# Substitutions in a minibinder for a Flavobacterium IPExxxVDY family protein

The target is an IPExxxVDY family protein from Flavobacterium.

Target sequence: MATQKIYIHEFEAQDYEVIALHTSLEDSRLAFHLNRQLDVLLARTQEDLHIQIKEGSTGLSRFEFYDESRFITWHLVQNKSEVITETQGPGVLFAALKNDVATSVYLLPEYKKVDYILKIDNLENDVDLDEVIRKISEIEWVSMAYRIDKKQLKSKHNLIF

Starting binder: SIKEVIESIIQYIRDEYGEEAADVVAAAAEEAAAADPEDKSVIKAKKREIHDKFKDRFSVDEIKELPQLAKTIVFLIRKLRSQ

A model of the two together, with the target as the first chain:
Amino acid sequence: MATQKIYIHEFEAQDYEVIALHTSLEDSRLAFHLNRQLDVLLARTQEDLHIQIKEGSTGLSRFEFYDESRFITWHLVQNKSEVITETQGPGVLFAALKNDVATSVYLLPEYKKVDYILKIDNLENDVDLDEVIRKISEIEWVSMAYRIDKKQLKSKHNLIF
Amino acid sequence: SIKEVIESIIQYIRDEYGEEAADVVAAAAEEAAAADPEDKSVIKAKKREIHDKFKDRFSVDEIKELPQLAKTIVFLIRKLRSQ
């Protein structure tokens, strides 16, 4: 199922757009402002986007809204998270010393400064991307919003959700 | 080959959603591919038709894939024709 879905997505028309968002807002607060500004209904999905690395696993928060009248799906996804690994010092004298190590995990590693990704599937002519970016830029706590050029994405496989 | 990819997508729909869904999506995509690529009204109408036909048989999360697969098949048919 998942393997066949990934295979089919490799041949899709690439009819999505990706907007990078720079903000200090927490995910739910960002979703609230996006919902008001864009007149959409992003809701947190039941499962985070799971990321597994050598050091462990973590989740990226994910919000989704399917606009059934236009067949457009909006995804808001966290771009950065951390895996926490506990370590201890050597020897008995250091048994009480614990050091936590955080390893950063990214949805799009080539865009490490980006806080959130807004992906819009099946945009076509029904939504003006320039207008979307203009409306997002009116949100006071969003410092930057811009289109990511899909031709320059190295991590496109991470956007299949 | 592009033709083999199209057939694989139709077989995926058949396996996941059944024969009727596969036939409906394939027919809708063929009809939409015959229309002017700049006239989006045909593909939009076919997407609506597919959705309305199967919305009571599958959940929203399951069926949102069907109109999208129709669009993918249209893209591939047009690509095949341009070779």

Every structure and binding effect here comes from computed models of the complex, not from measurement.

## 1. Positions 9, 48 and 64

Problem: What follows from changing binder isoleucine 9 to leucine, arginine 48 to leucine and lysine 64 to alanine?

Solution: The variant is predicted to impair binding severely. Originally, Ile9 touches target Ile8, Arg48 hydrogen-bonds to the backbone of target Glu68 and Ser69, and Lys64 pairs with target Glu64. The replacements cannot make those polar bonds, but without a reliable model of the complex the cause remains uncertain.

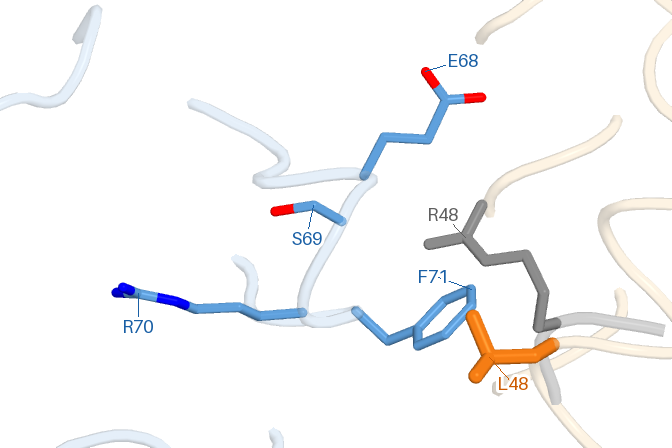
Arginine 48 to leucine near target Glu68, Ser69 and Phe71, with the old side chain gray, the new orange and target residues blue. These views use one predicted model apiece and draw its polar contacts as dashes; a bond that most other predictions lack is treated as absent in the text.

## 2. Position 64

Problem: How does binder lysine 64 to arginine fare?

Solution: It is computed to be favorable and becomes the incumbent. Arg64 keeps the salt bridge to target Glu64 and the packing against target Tyr66, adding a hydrogen bond to target Thr73. Its broad guanidinium group probably helps by serving several partners at once.

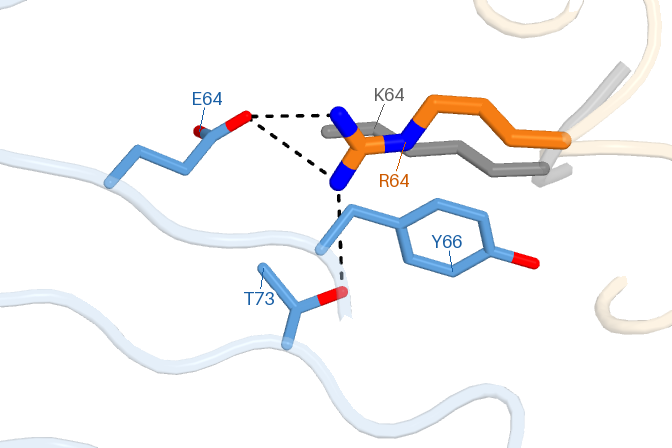
Lysine 64 to arginine beside target Glu64, Tyr66 and Thr73.

## 3. Positions 12, 65 and 72

Problem: What about binder tyrosine 12 to glutamine, glutamate 65 to arginine and threonine 72 to serine?

Solution: Together they are predicted to impair binding. Position 12 trades target Met1 and Gln4 for Ile8, while Arg65 and Ser72 only graze the target. Binder Arg64 also loses its new hydrogen bond. No single substitution can be blamed.

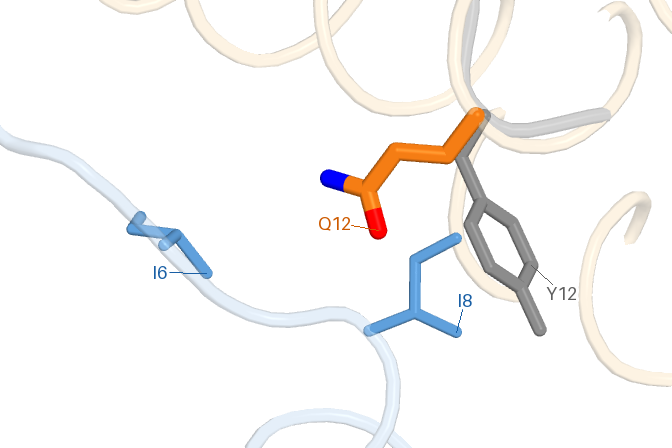
Tyrosine 12 to glutamine near target Ile6 and Ile8, with the old binder overlaid on the new pose.

## 4. Position 5

Problem: Does binder valine 5 to isoleucine matter?

Solution: The computed effect is neutral, so the incumbent stays. Valine touches target Tyr7 and Phe11, whereas isoleucine keeps only Phe11. The extra carbon apparently adds nothing useful.

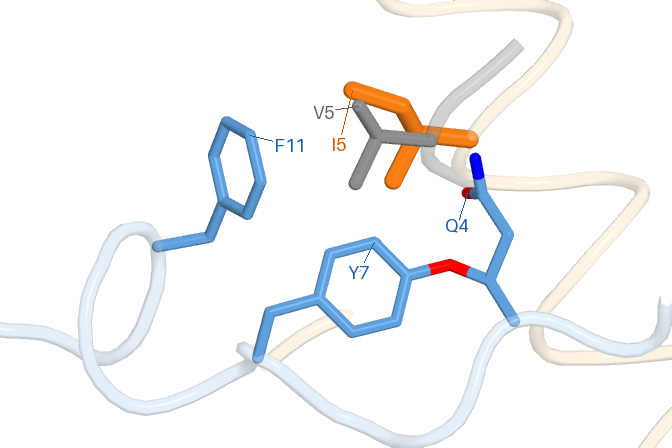
Valine 5 to isoleucine near target Gln4, Tyr7 and Phe11.

## 5. Position 48

Problem: What does binder arginine 48 to isoleucine do?

Solution: This substitution is computed to be unfavorable. Isoleucine still rests against target Phe71, but its side chain cannot hydrogen-bond to the backbone of target Glu68 and Ser69. Packing alone seems insufficient here.

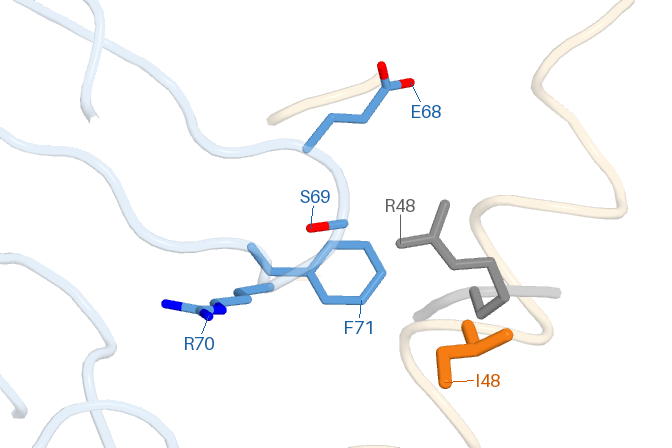
Arginine 48 to isoleucine beside target Glu68, Ser69 and Phe71.

## 6. Position 60

Problem: How does binder valine 60 to leucine compare?

Solution: Leucine is predicted to impair binding. Both side chains contact target Tyr66 and Glu68, but binder Arg64, one helical turn away, loses its bond to target Thr73. The longer side chain may disturb the local fit.

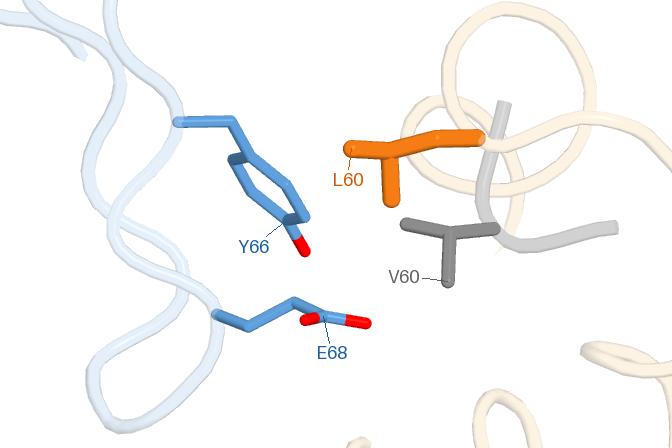
Valine 60 to leucine beside target Tyr66 and Glu68.

## 7. Positions 5, 69 and 71

Problem: What comes of binder valine 5 to alanine, leucine 69 to phenylalanine and lysine 71 to isoleucine?

Solution: The combination is computed to be unfavorable. Ile71 forfeits salt bridges to target Asp15 and Glu124 and a hydrogen bond to target Asn122. Phe69 retains contact with target Ile8, while Ala5 loses packing. Removing a positive charge from this acidic patch plausibly contributes, though it is not tested alone.

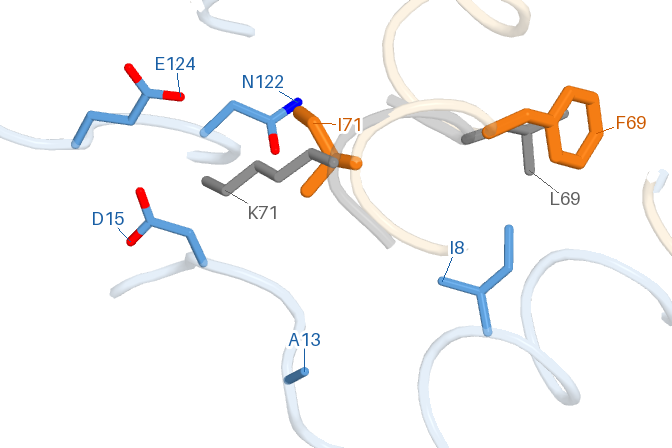
Lysine 71 to isoleucine and leucine 69 to phenylalanine, with target Ile8, Asp15, Asn122 and Glu124.

## 8. Positions 48, 60 and 64

Problem: And binder arginine 48 to glutamate, valine 60 to alanine and arginine 64 to proline?

Solution: Predicted binding is greatly impaired. No dependable pose emerges, so only general chemistry offers reasons: glutamate cannot donate arginine's hydrogen bonds, alanine offers less packing surface, and proline removes a charge and may distort helix 4.

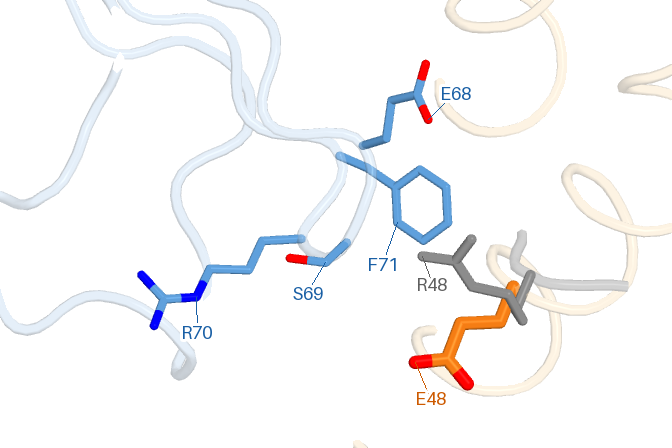
Arginine 48 to glutamate near target Glu68, Ser69 and Phe71.

## 9. Positions 40, 44 and 47

Problem: What happens with binder lysine 40 to arginine, lysine 44 to arginine and lysine 47 to histidine?

Solution: These helix 3 substitutions are computed to be strongly unfavorable. Arg40 gains a salt bridge to target Glu124, but positions 44 and 47 lose theirs to target Asp126 and Glu124, respectively. The placement of positive charges may therefore matter, although the three effects cannot be separated.

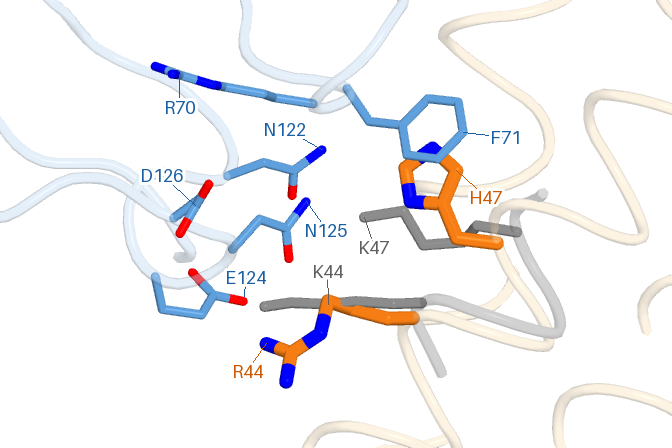
Lysine 44 to arginine and lysine 47 to histidine, with target Phe71, Glu124, Asn125 and Asp126.

## 10. Position 75

Problem: What is the effect of binder phenylalanine 75 to tyrosine?

Solution: Predicted binding hardly changes, and phenylalanine stays. Tyrosine keeps contact with target Phe11 and Ala13 and also reaches target Glu12, so an added contact need not bring a benefit.

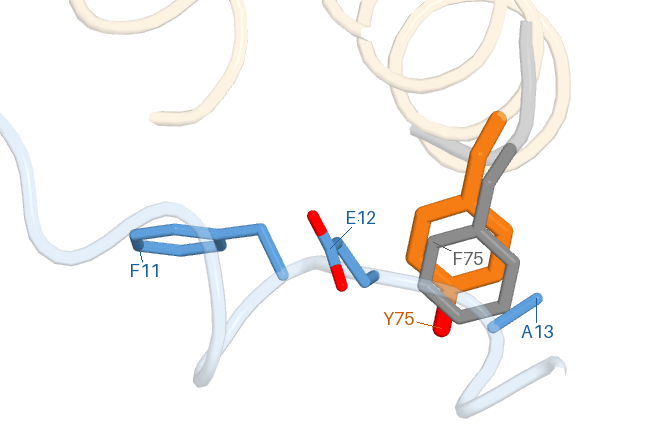
Phenylalanine 75 to tyrosine beside target Phe11, Glu12 and Ala13.

## 11. Positions 67, 68 and 72

Problem: What about binder proline 67 to leucine, glutamine 68 to aspartate and threonine 72 to valine?

Solution: This variant is predicted to improve binding greatly and becomes the incumbent, retaining Arg64. The pose shifts, and Val72 settles against target His9 and Glu10, whereas threonine only skimmed the surface. Leu67 contacts target Phe71 as proline did, perhaps with a steadier helix 4. Asp68 loses hydrogen bonds to target Glu12 and Asn122 and lies near the like-charged target Glu10. The gain belongs to the set, and not every member necessarily helps.

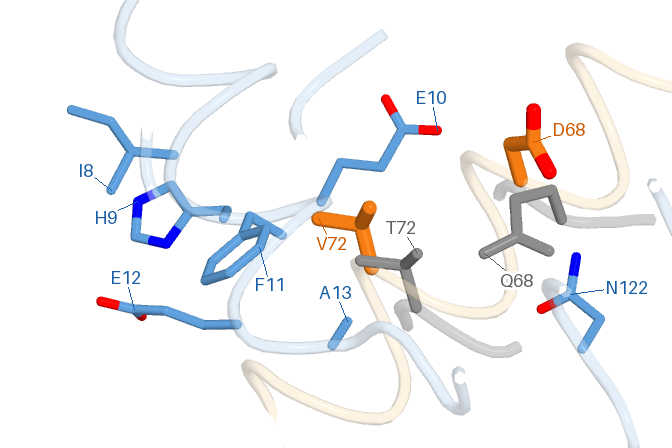
Threonine 72 to valine and glutamine 68 to aspartate, with target His9, Glu10, Glu12 and Asn122.

## 12. Position 72

Problem: How does binder valine 72 to glutamate fare?

Solution: Glutamate is computed to be unfavorable. It touches target Phe11 in place of His9 and Glu10. A negative charge probably suits this acidic stretch less well than compact, nonpolar valine.

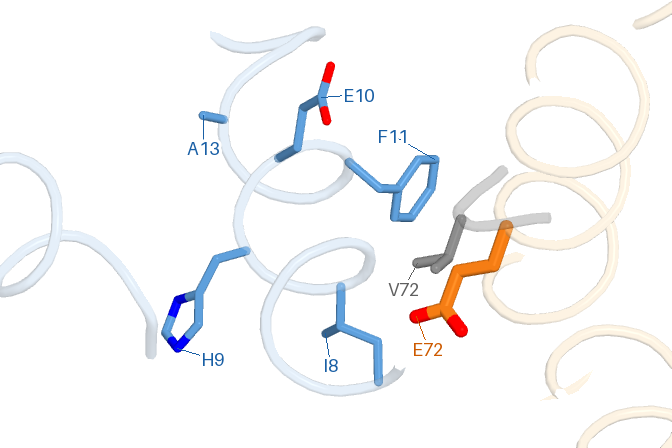
Valine 72 to glutamate near target His9, Glu10 and Phe11.

## 13. Position 75

Problem: What does binder phenylalanine 75 to asparagine do?

Solution: It is computed to be about neutral and is not kept. Packing against target Glu12 and Ala13 gives way to a hydrogen bond with the backbone of target Phe11, which may compensate for the missing ring.

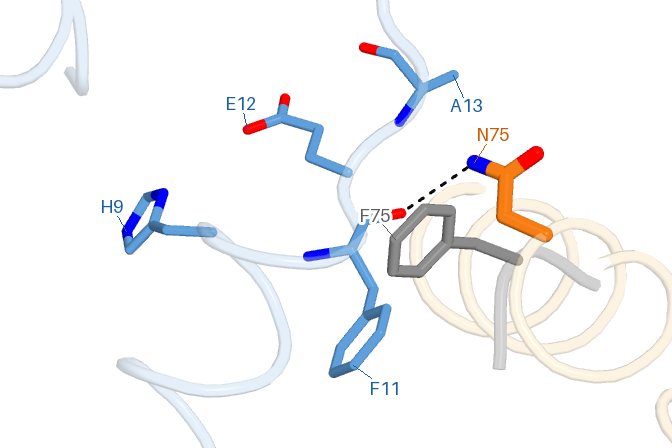
Phenylalanine 75 to asparagine beside target Phe11, Glu12 and Ala13.

## 14. Position 48

Problem: Does binder arginine 48 to tryptophan matter?

Solution: Tryptophan is predicted to impair binding sharply. It lies against target Ser69 and Phe71 but loses the hydrogen bond to that serine's backbone. As with isoleucine, packing apparently cannot replace arginine's polar contact and charge.

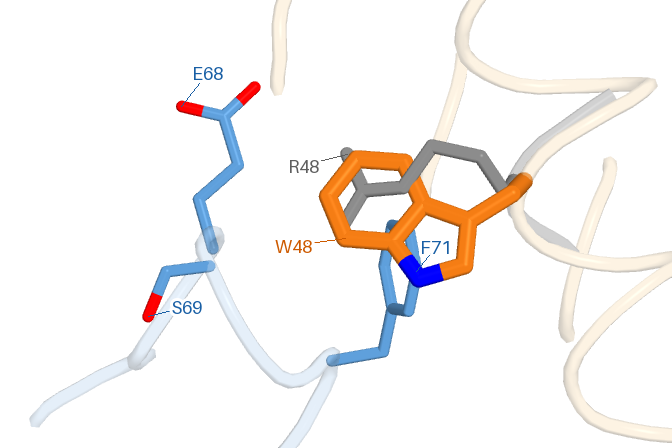
Arginine 48 to tryptophan beside target Glu68, Ser69 and Phe71.

## 15. Positions 38, 48 and 67

Problem: What follows from binder glutamate 38 to aspartate, arginine 48 to phenylalanine and leucine 67 to alanine?

Solution: The computed result is highly unfavorable. Phe48 and Ala67 still meet target Phe71, and loop residue 38 remains peripheral. Hydrogen bonds disappear between position 48 and target Ser69, and between binder His51 and target Glu68. Losing arginine is a likely contributor, given the single substitutions there.

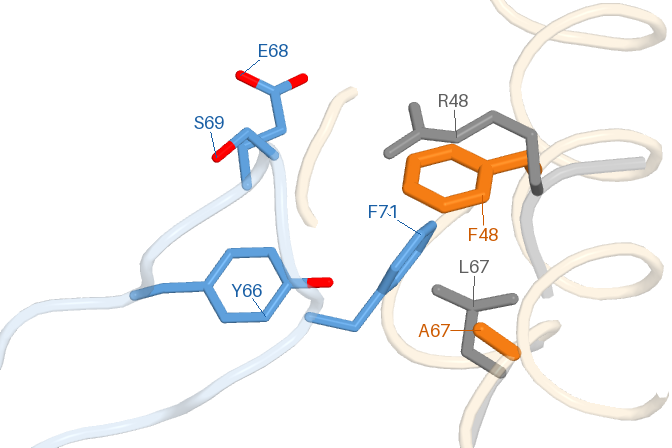
Arginine 48 to phenylalanine and leucine 67 to alanine, with target Tyr66, Glu68, Ser69 and Phe71.

## 16. Position 76

Problem: How does binder leucine 76 to alanine compare?

Solution: Predicted binding is essentially unchanged, and the incumbent stands. Alanine loses leucine's contact with target His9, while binder Val72 picks up target Tyr7. The lost contact appears dispensable.

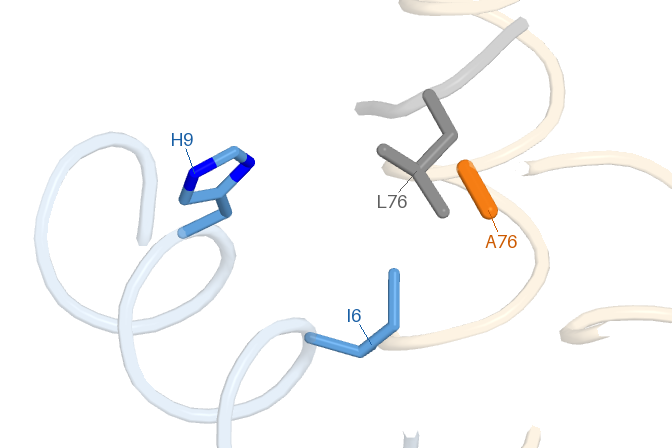
Leucine 76 to alanine near target Ile6 and His9.

## 17. Positions 47, 48 and 67

Problem: What comes of binder lysine 47 to alanine, arginine 48 to valine and leucine 67 to isoleucine?

Solution: The trio is computed to be very unfavorable. All three still touch target Phe71, but position 47 loses its salt bridge to target Glu124 and position 48 its bond to target Ser69. Binder Lys71 also loses its bonds to target Asn122 and Glu124. These polar losses probably explain the decline together.

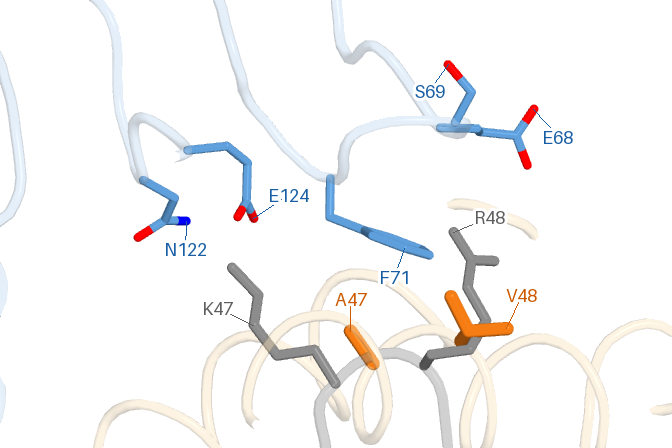
Lysine 47 to alanine and arginine 48 to valine, with target Ser69, Phe71, Asn122 and Glu124.

## What the predictions favor

The best design is variant 11, carrying Arg64, Leu67, Asp68 and Val72.

Final binder: SIKEVIESIIQYIRDEYGEEAADVVAAAAEEAAAADPEDKSVIKAKKREIHDKFKDRFSVDEIRELLDLAKVIVFLIRKLRSQ

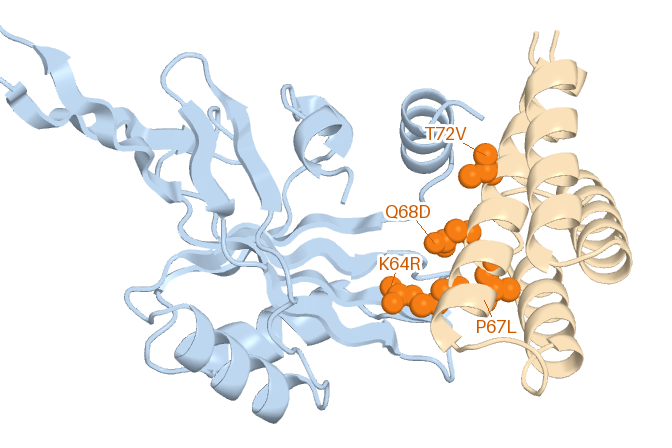
The final complex, with the target pale blue, the binder pale orange and side chains that differ from the start as orange spheres.

The predictions favor an interface carried by binder helices 3 and 4, with positive side chains facing target acids: Lys44 at Asp126, Lys47 and Lys71 at Glu124, and Arg64 at Glu64, where it also reaches target Thr73. Binder Arg48 has the clearest support, combining a hydrogen bond to the target backbone with packing against target Phe71.

Compact valines are favored at binder positions 60 and 72, while Leu67 and Asp68 are supported only as part of a set. Binder positions 5, 75 and 76 tolerate the single substitutions tried. The models argue against enlarging Val60 to leucine, placing glutamate at position 72 and, above all, trading the binder's salt bridges or its Arg48 hydrogen bond for nonpolar packing alone.